# Side-chain replacements in a nanobody against an ArnR1-like winged helix-turn-helix domain

The surface covered by this nanobody runs along the target's first helix, a stretch rich in nonpolar and aromatic side chains. It extends to the charged N-terminus, part of a later helix and the C-terminal loop. The target is an ArnR1-like winged helix-turn-helix domain-containing protein from a Candidatus Bathyarchaeota archaeon, and the sequence shown may be just one domain of it. No experimental measurements were used, so all structures and binding effects are computational predictions.

Target sequence: MERPDLYVLARFLDTLYQNGKRMKKTNLQNRVGLNYPRFIEYLEWMVSHSFVQPETDEGGAELYSLSPTGH

Starting nanobody (VHH): EVQLVESGGGLVQPGGSLRLSCTASGMISRILFMGWYRQAPGNQRELAATILSDGETLYADSVKGRFTISRDKNTVYLQMNSLKPEDTAVYYCHLFAYSSRGRLRYYWGQGTQVTVSS

Predicted structure:
């Protein structure tokens, strides 16, 4: 992805913010309403630009959290 | 509260230049991205240029090589060179940021008119 749609980017980030700043990957996809290829493009872009960070819980489920605000 | 103050729009001949500025004032703790969208009559609002928190810049294809965005603290500047009639639009400053209260918000300026006409 070379150039994200900033409205879509804001929707991702606001969705995480409104849901405890941390969500399972599947819940995040359902809430933002993108098909899987587009959803993955945005996730990878956001990780590469430090907007979100990937996590794995004890059961191996993938989660994403908002990166720190820079405090 | 957070406010965006835009300046620098106006009338210019084709091939001319303008420089827009937008200052975010108020209780801002962290800017994630800031820049301009534009909207011509009858069109949807589209990205013109934005600068990200890591310093990376995003441009619409139609303005690459002619527009340059830069940031100094809470102010962004858009240098618009080689202006064309197709660049005629209202340019809206946009900001996606955390406030000092930790709220994540999208903010818009009032818009400034840029008119490129012979």

Residues are numbered sequentially along each chain, not by an antibody scheme. In the starting model, the binder's F33, Y37, T50, F96, L104, Y106 and W108 lay against the target's first helix, and its D61 formed a salt bridge with target R3. Each mutant was built from, and compared with, the best design so far, called the template.

## Y98F

Relative to the template, Y98F in CDR3 seemed to leave predicted complex formation essentially unaffected. The tyrosine had rested against target Y17 and T69. Phenylalanine kept the Y17 contact but not the one with T69, while the binder's Y106 picked up target Y7. The hydroxyl therefore appeared dispensable, although removing it brought no advantage. The template was kept.

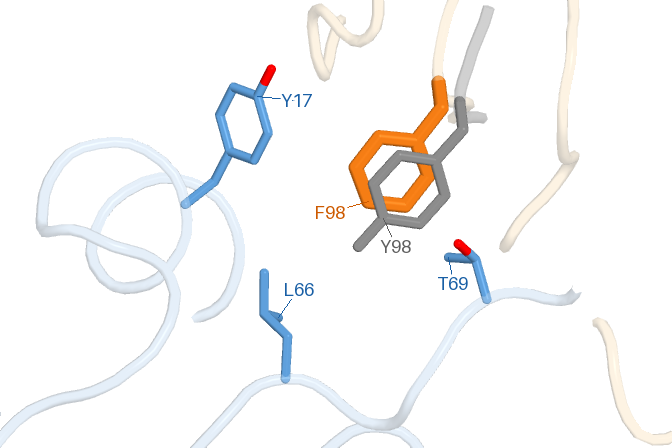
Y98F is shown near target Y17, L66 and T69, with the old side chain in gray, the new one in orange and target residues in blue. These views use one predicted model apiece and draw its polar contacts as dashes; the text goes by what most predictions agree on, which may be fewer bonds.

## T50R

The T50R variant, altered in CDR2, showed reduced predicted binding and was set aside. Threonine had sat against target L6, whereas the arginine mutant could not be placed reliably on the target. A long, charged side chain is plausibly a poor match for this nonpolar spot, but no dependable structure was available to confirm that.

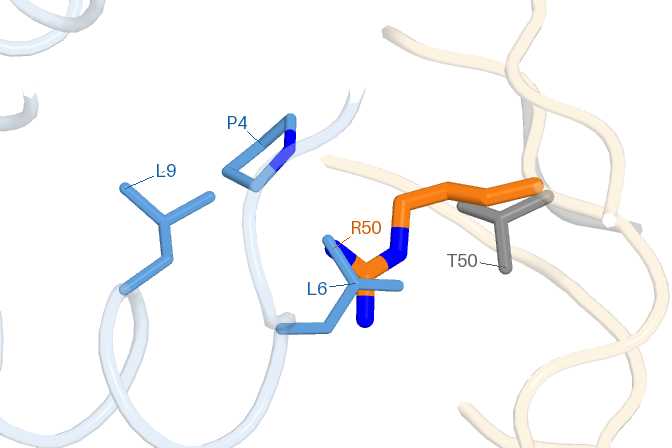
T50R is overlaid on the template's pose beside target P4, L6 and L9.

## T50V and Y106T

After T50V in CDR2 and Y106T in CDR3, the binder was predicted to lose affinity, so the template stood. T50 had contacted target L6, and Y106 had covered target A10. The mutant's binding mode was uncertain. Valine preserves threonine's shape without its hydroxyl, while threonine has far less reach than tyrosine, and either change might have been responsible.

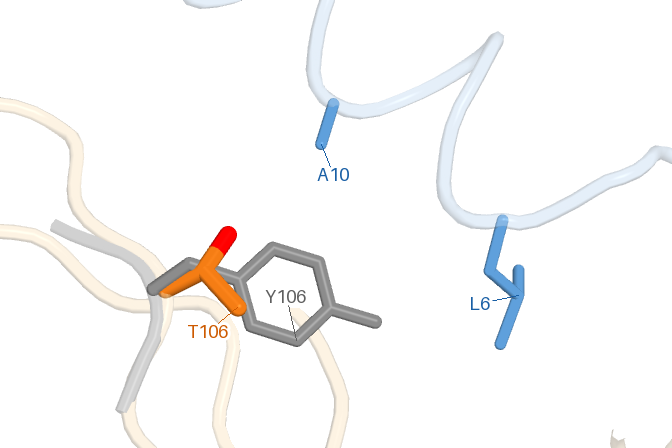
Y106T is superimposed on the template's pose near target L6 and A10.

## E56D

E56D in CDR2 seemed to strongly favor complex formation in the prediction. Glutamate had hydrogen-bonded to target H49. Aspartate kept that bond and also packed against the histidine, as the binder's L52 now did too. Being one methylene shorter, aspartate may have held the loop closer to H49 with less side-chain freedom to give up. This mutant became the template.

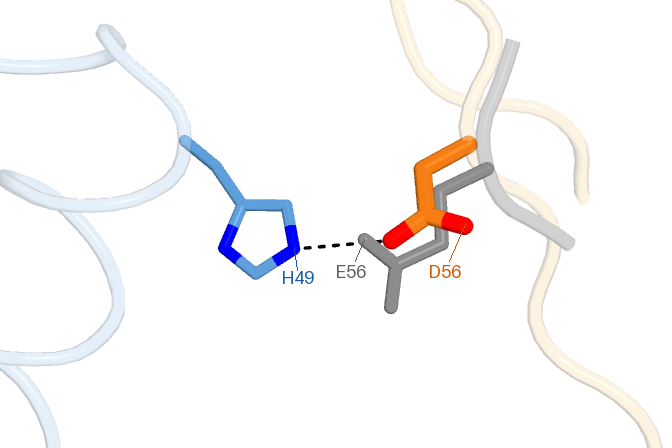
E56D is shown beside target H49.

## L104G

The L104G variant, changed in CDR3, showed greatly reduced predicted binding and was dropped. Leucine had nestled against target L13 and Y17, while glycine offered only a backbone hydrogen bond to target D14. Elsewhere, the binder's R30 lost its bond to the backbone of target P68, and its Y37 left target Y7. New contacts, including a salt bridge from binder K64 to target E2, apparently could not make up for the missing hydrophobic side chain.

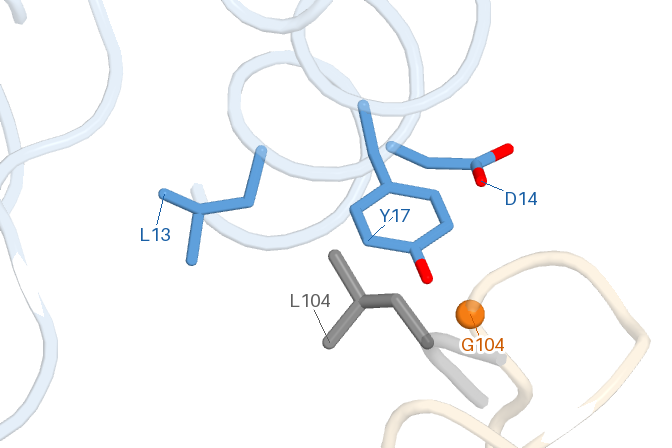
L104G is shown with target L13, D14 and Y17.

## L52V and F96W

With L52V in CDR2 and F96W in CDR3, a large loss of affinity was predicted, and neither was retained. L52 had fitted against target W45, H49 and F51, and F96 against target A10 and L13. No trustworthy complex emerged for the mutant. Valine may have been too short for the aromatic cluster, or tryptophan too bulky for the helix face, but the pair could not separate these possibilities.

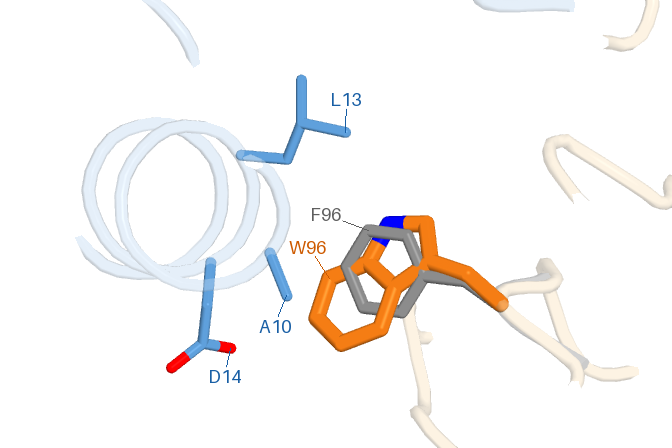
F96W is shown among target A10, L13 and D14.

## D54S

Relative to the template, D54S in CDR2 seemed to strongly disfavor predicted complex formation and was not adopted. Both aspartate and serine only grazed target H49, so direct contacts did little to explain the effect. The binder's L52 did lose its packing on H49, which hinted that the aspartate helped position the loop. A residue can matter even when it hardly meets the target.

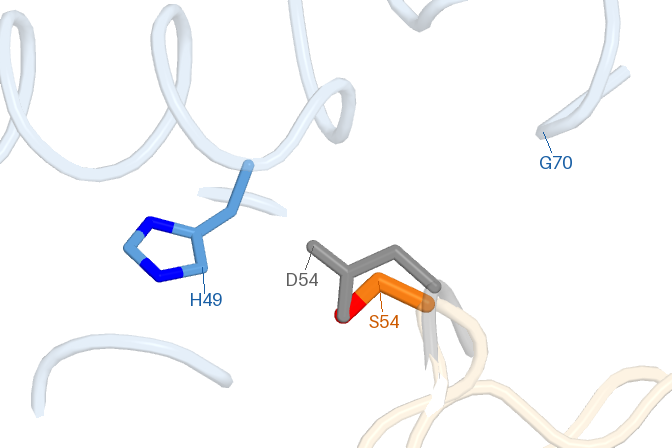
D54S is shown near target H49 and G70.

## L52I and L104V

The variant combining L52I in CDR2 with L104V in CDR3 showed much weaker predicted binding, leaving the template in place. The leucines had served separate patches, L52 at target W45, H49 and F51, and L104 at target L13 and Y17. The mutant had no well-defined binding mode. Both replacements stay hydrophobic but branch nearer the backbone, so shape or reach may have been the problem at either site.

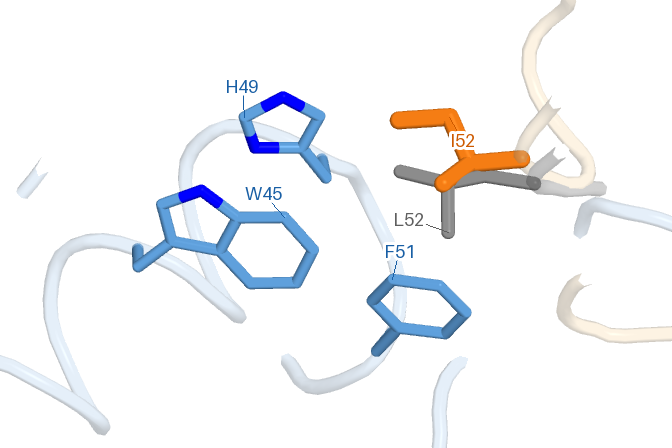
L52I is shown with target W45, H49 and F51.

## L32F and Y98F

After L32F in CDR1 and Y98F in CDR3, the binder was expected to gain affinity. L32 had only brushed target L13 and F51, whereas F32 packed against both, as though the larger ring filled spare hydrophobic space. Position 98 stayed on target Y17, and the binder's R30 traded a backbone hydrogen bond with target P68 for one with S67. Y98F alone had been neutral on the starting design, but L32F was not tested separately here. Both were carried into the new template.

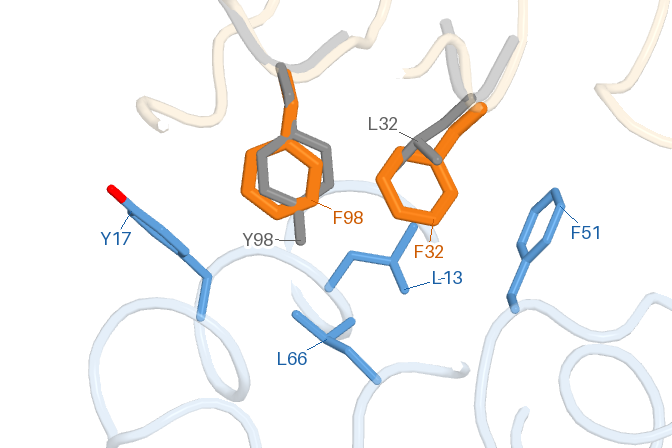
L32F and Y98F are shown with target L13, Y17, F51 and L66.

## R103H and L104F

Together, R103H and L104F in CDR3 seemed to strongly disfavor complex formation in the model and were discarded. R103 had only skimmed target Y17, and histidine made no persistent contact. F104 kept leucine's partners, target L13 and Y17, and also reached L66, while the binder's L52 lost target H49. The extra contact thus did not ensure a better design, although the loss could not be assigned to either replacement.

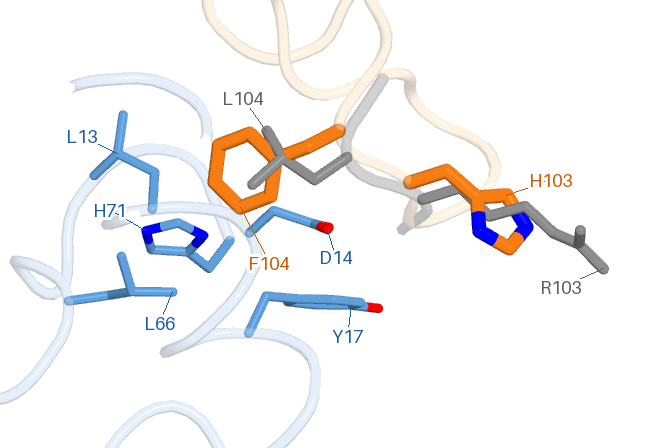
R103H and L104F are shown near target L13, D14, Y17, L66 and H71.

## R30Q

The R30Q variant, altered in CDR1, showed reduced predicted binding and was not kept. In the template, arginine had hydrogen-bonded to the backbone of target S50, S67 and T69. The shorter, neutral glutamine merely leaned on T69. It presumably gave up those bonds without supplying enough packing in exchange.

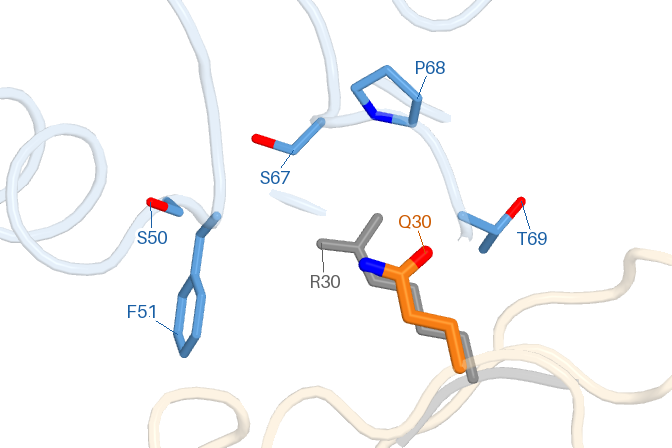
R30Q is shown beside target S50, F51, S67, P68 and T69.

## G102Y

After G102Y in CDR3, the binder was predicted to lose affinity, and glycine was retained. The backbone hydrogen bond to target Y17 survived, and the binder's L104 gained a contact with target D14, so the contacts did not account for the loss. The new ring found no partner of its own, and the loop may have needed glycine's backbone freedom.

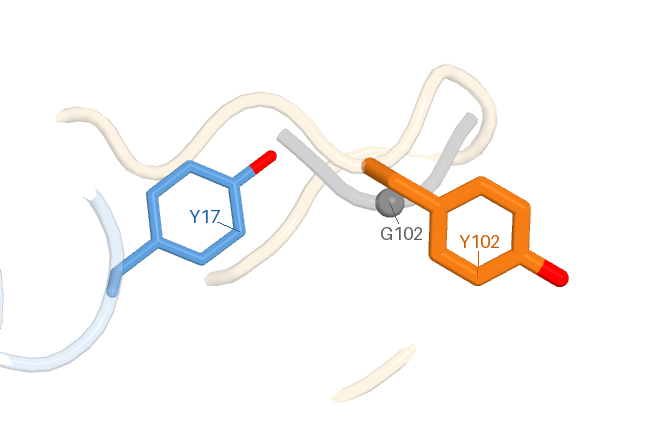
G102Y is shown next to target Y17.

## R30K and D54E

Relative to the template, R30K in CDR1 with D54E in CDR2 seemed to strongly disfavor predicted complex formation, and both were rejected. R30 had bonded to the backbone of target S50, S67 and T69, and D54 had lain at the edge of target H49. The mutant's placement was unreliable. Preserving both charges was not enough, perhaps because lysine lacks arginine's spread of hydrogen-bond donors or because glutamate extends too far.

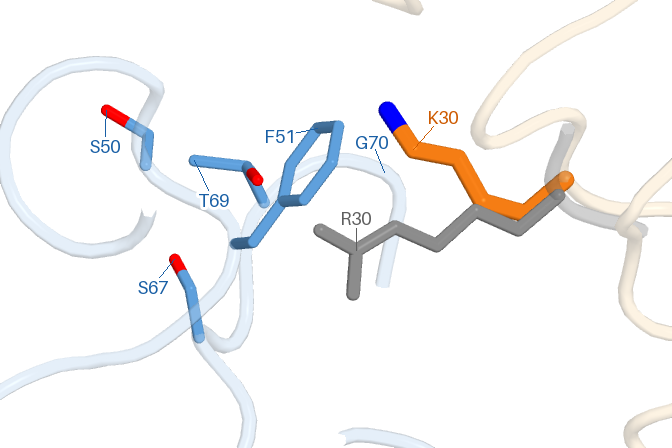
R30K is overlaid on the template's pose near target S50, F51, S67, T69 and G70.

## L52Y

The L52Y variant, changed in CDR2, showed sharply reduced predicted binding, so leucine stayed. It had packed against target W45 and H49, while tyrosine met W45, L6 and F51 and left H49. The binder also lost D56's hydrogen bond to H49 and L58's contact with target P4. The larger ring probably found room at its neighbors' expense.

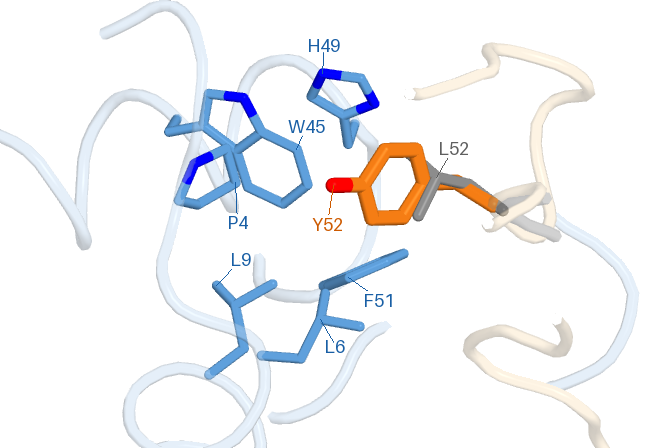
L52Y is shown among target P4, L6, L9, W45, H49 and F51.

## R30Y

With R30Y in CDR1, the binder was predicted to gain affinity. Arginine's bonds to the backbone of target S50, S67 and T69 gave way to tyrosine packing on P68. Meanwhile, the hydrogen bond to target H49 passed from the binder's D56 to D54. Aromatic rings pack well against proline, which may explain why tyrosine compensated for the lost bonds where glutamine had not. This mutant became the template.

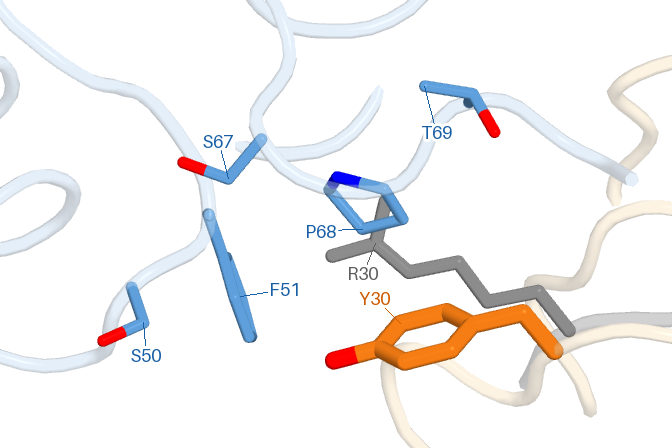
R30Y is shown beside target S50, F51, S67, P68 and T69.

## F33Y

F33Y in CDR1 seemed to strongly disfavor complex formation in the prediction and was not taken forward. Phenylalanine had rested on target L6 and L9, and the tyrosine mutant yielded no convincing complex. Unlike at position 98, a hydroxyl made a large difference here, possibly because it would be crowded among leucines without a hydrogen-bond partner.

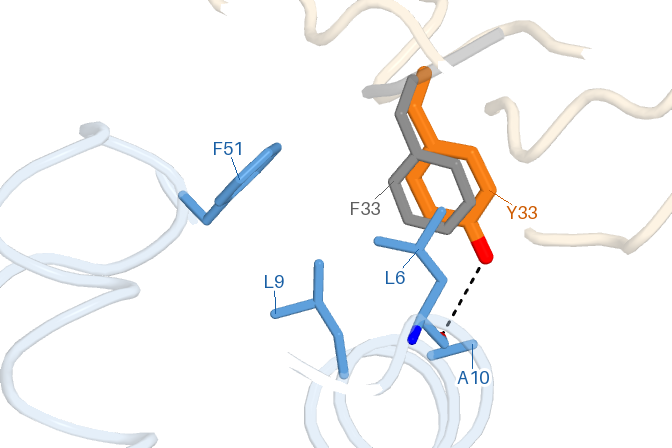
F33Y is shown with target L6, L9, A10 and F51.

## F32L

The F32L variant, a reversion in CDR1, showed far weaker predicted binding, and the template was kept. Phenylalanine had bridged target L13, F51 and P68, whereas leucine reached only F51. The binder's Y30 also lost P68, though its F98 gained target H71. This single replacement isolated the value of F32 in this template and suggested that the ring both filled space and supported its neighbor.

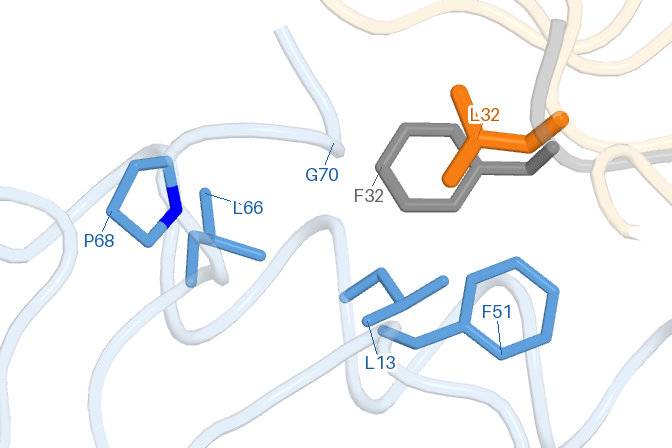
F32L is shown with target L13, F51, L66, P68 and G70.

## The final design

The best design overall carried R30Y, L32F, E56D and Y98F. It was predicted to bind far better than the starting nanobody, and its interface was modelled with confidence.

Final sequence: EVQLVESGGGLVQPGGSLRLSCTASGMISYIFFMGWYRQAPGNQRELAATILSDGDTLYADSVKGRFTISRDKNTVYLQMNSLKPEDTAVYYCHLFAFSSRGRLRYYWGQGTQVTVSS

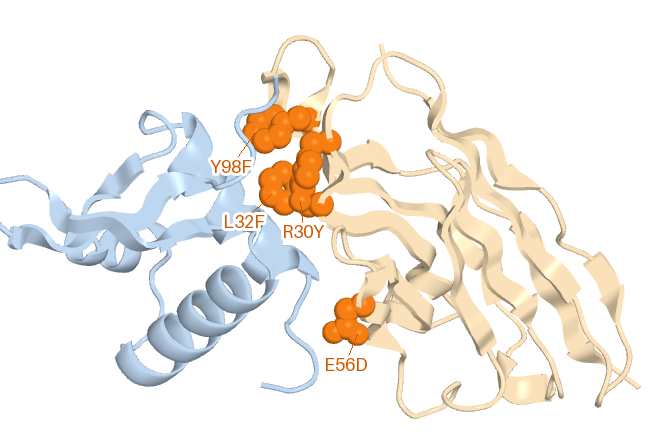
The final complex shows the target in pale blue and the binder in pale orange, with side chains that differ from the start as orange spheres.

## What the predictions favor for this target

The predictions favored closely fitted hydrophobic side chains along the target's first helix: binder F33 on L6 and L9, F96 on A10 and L13, and L104 on L13 and Y17. Binder F32 linked that helix to target F51 and P68, with Y30 also on P68. Either phenylalanine or tyrosine served at binder position 98, beside target Y17.

Around target W45 and H49, the models preferred binder L52 with short aspartates at 54 and 56. Binder Y59 and D61 engaged target R3, and Y37 and W108 covered target Y7, but these positions were never varied.

The single replacements argued against a hydroxyl at binder position 33, arginine at 50, tyrosine at 52 or 102, serine at 54, glutamine at 30, and shrinking 32 to leucine or 104 to glycine. Paired changes involving 96, 103 and 106 also fared poorly, although their individual effects remained unresolved. Overall, the predictions favored side chains that fit the available space while preserving their neighbors' contacts.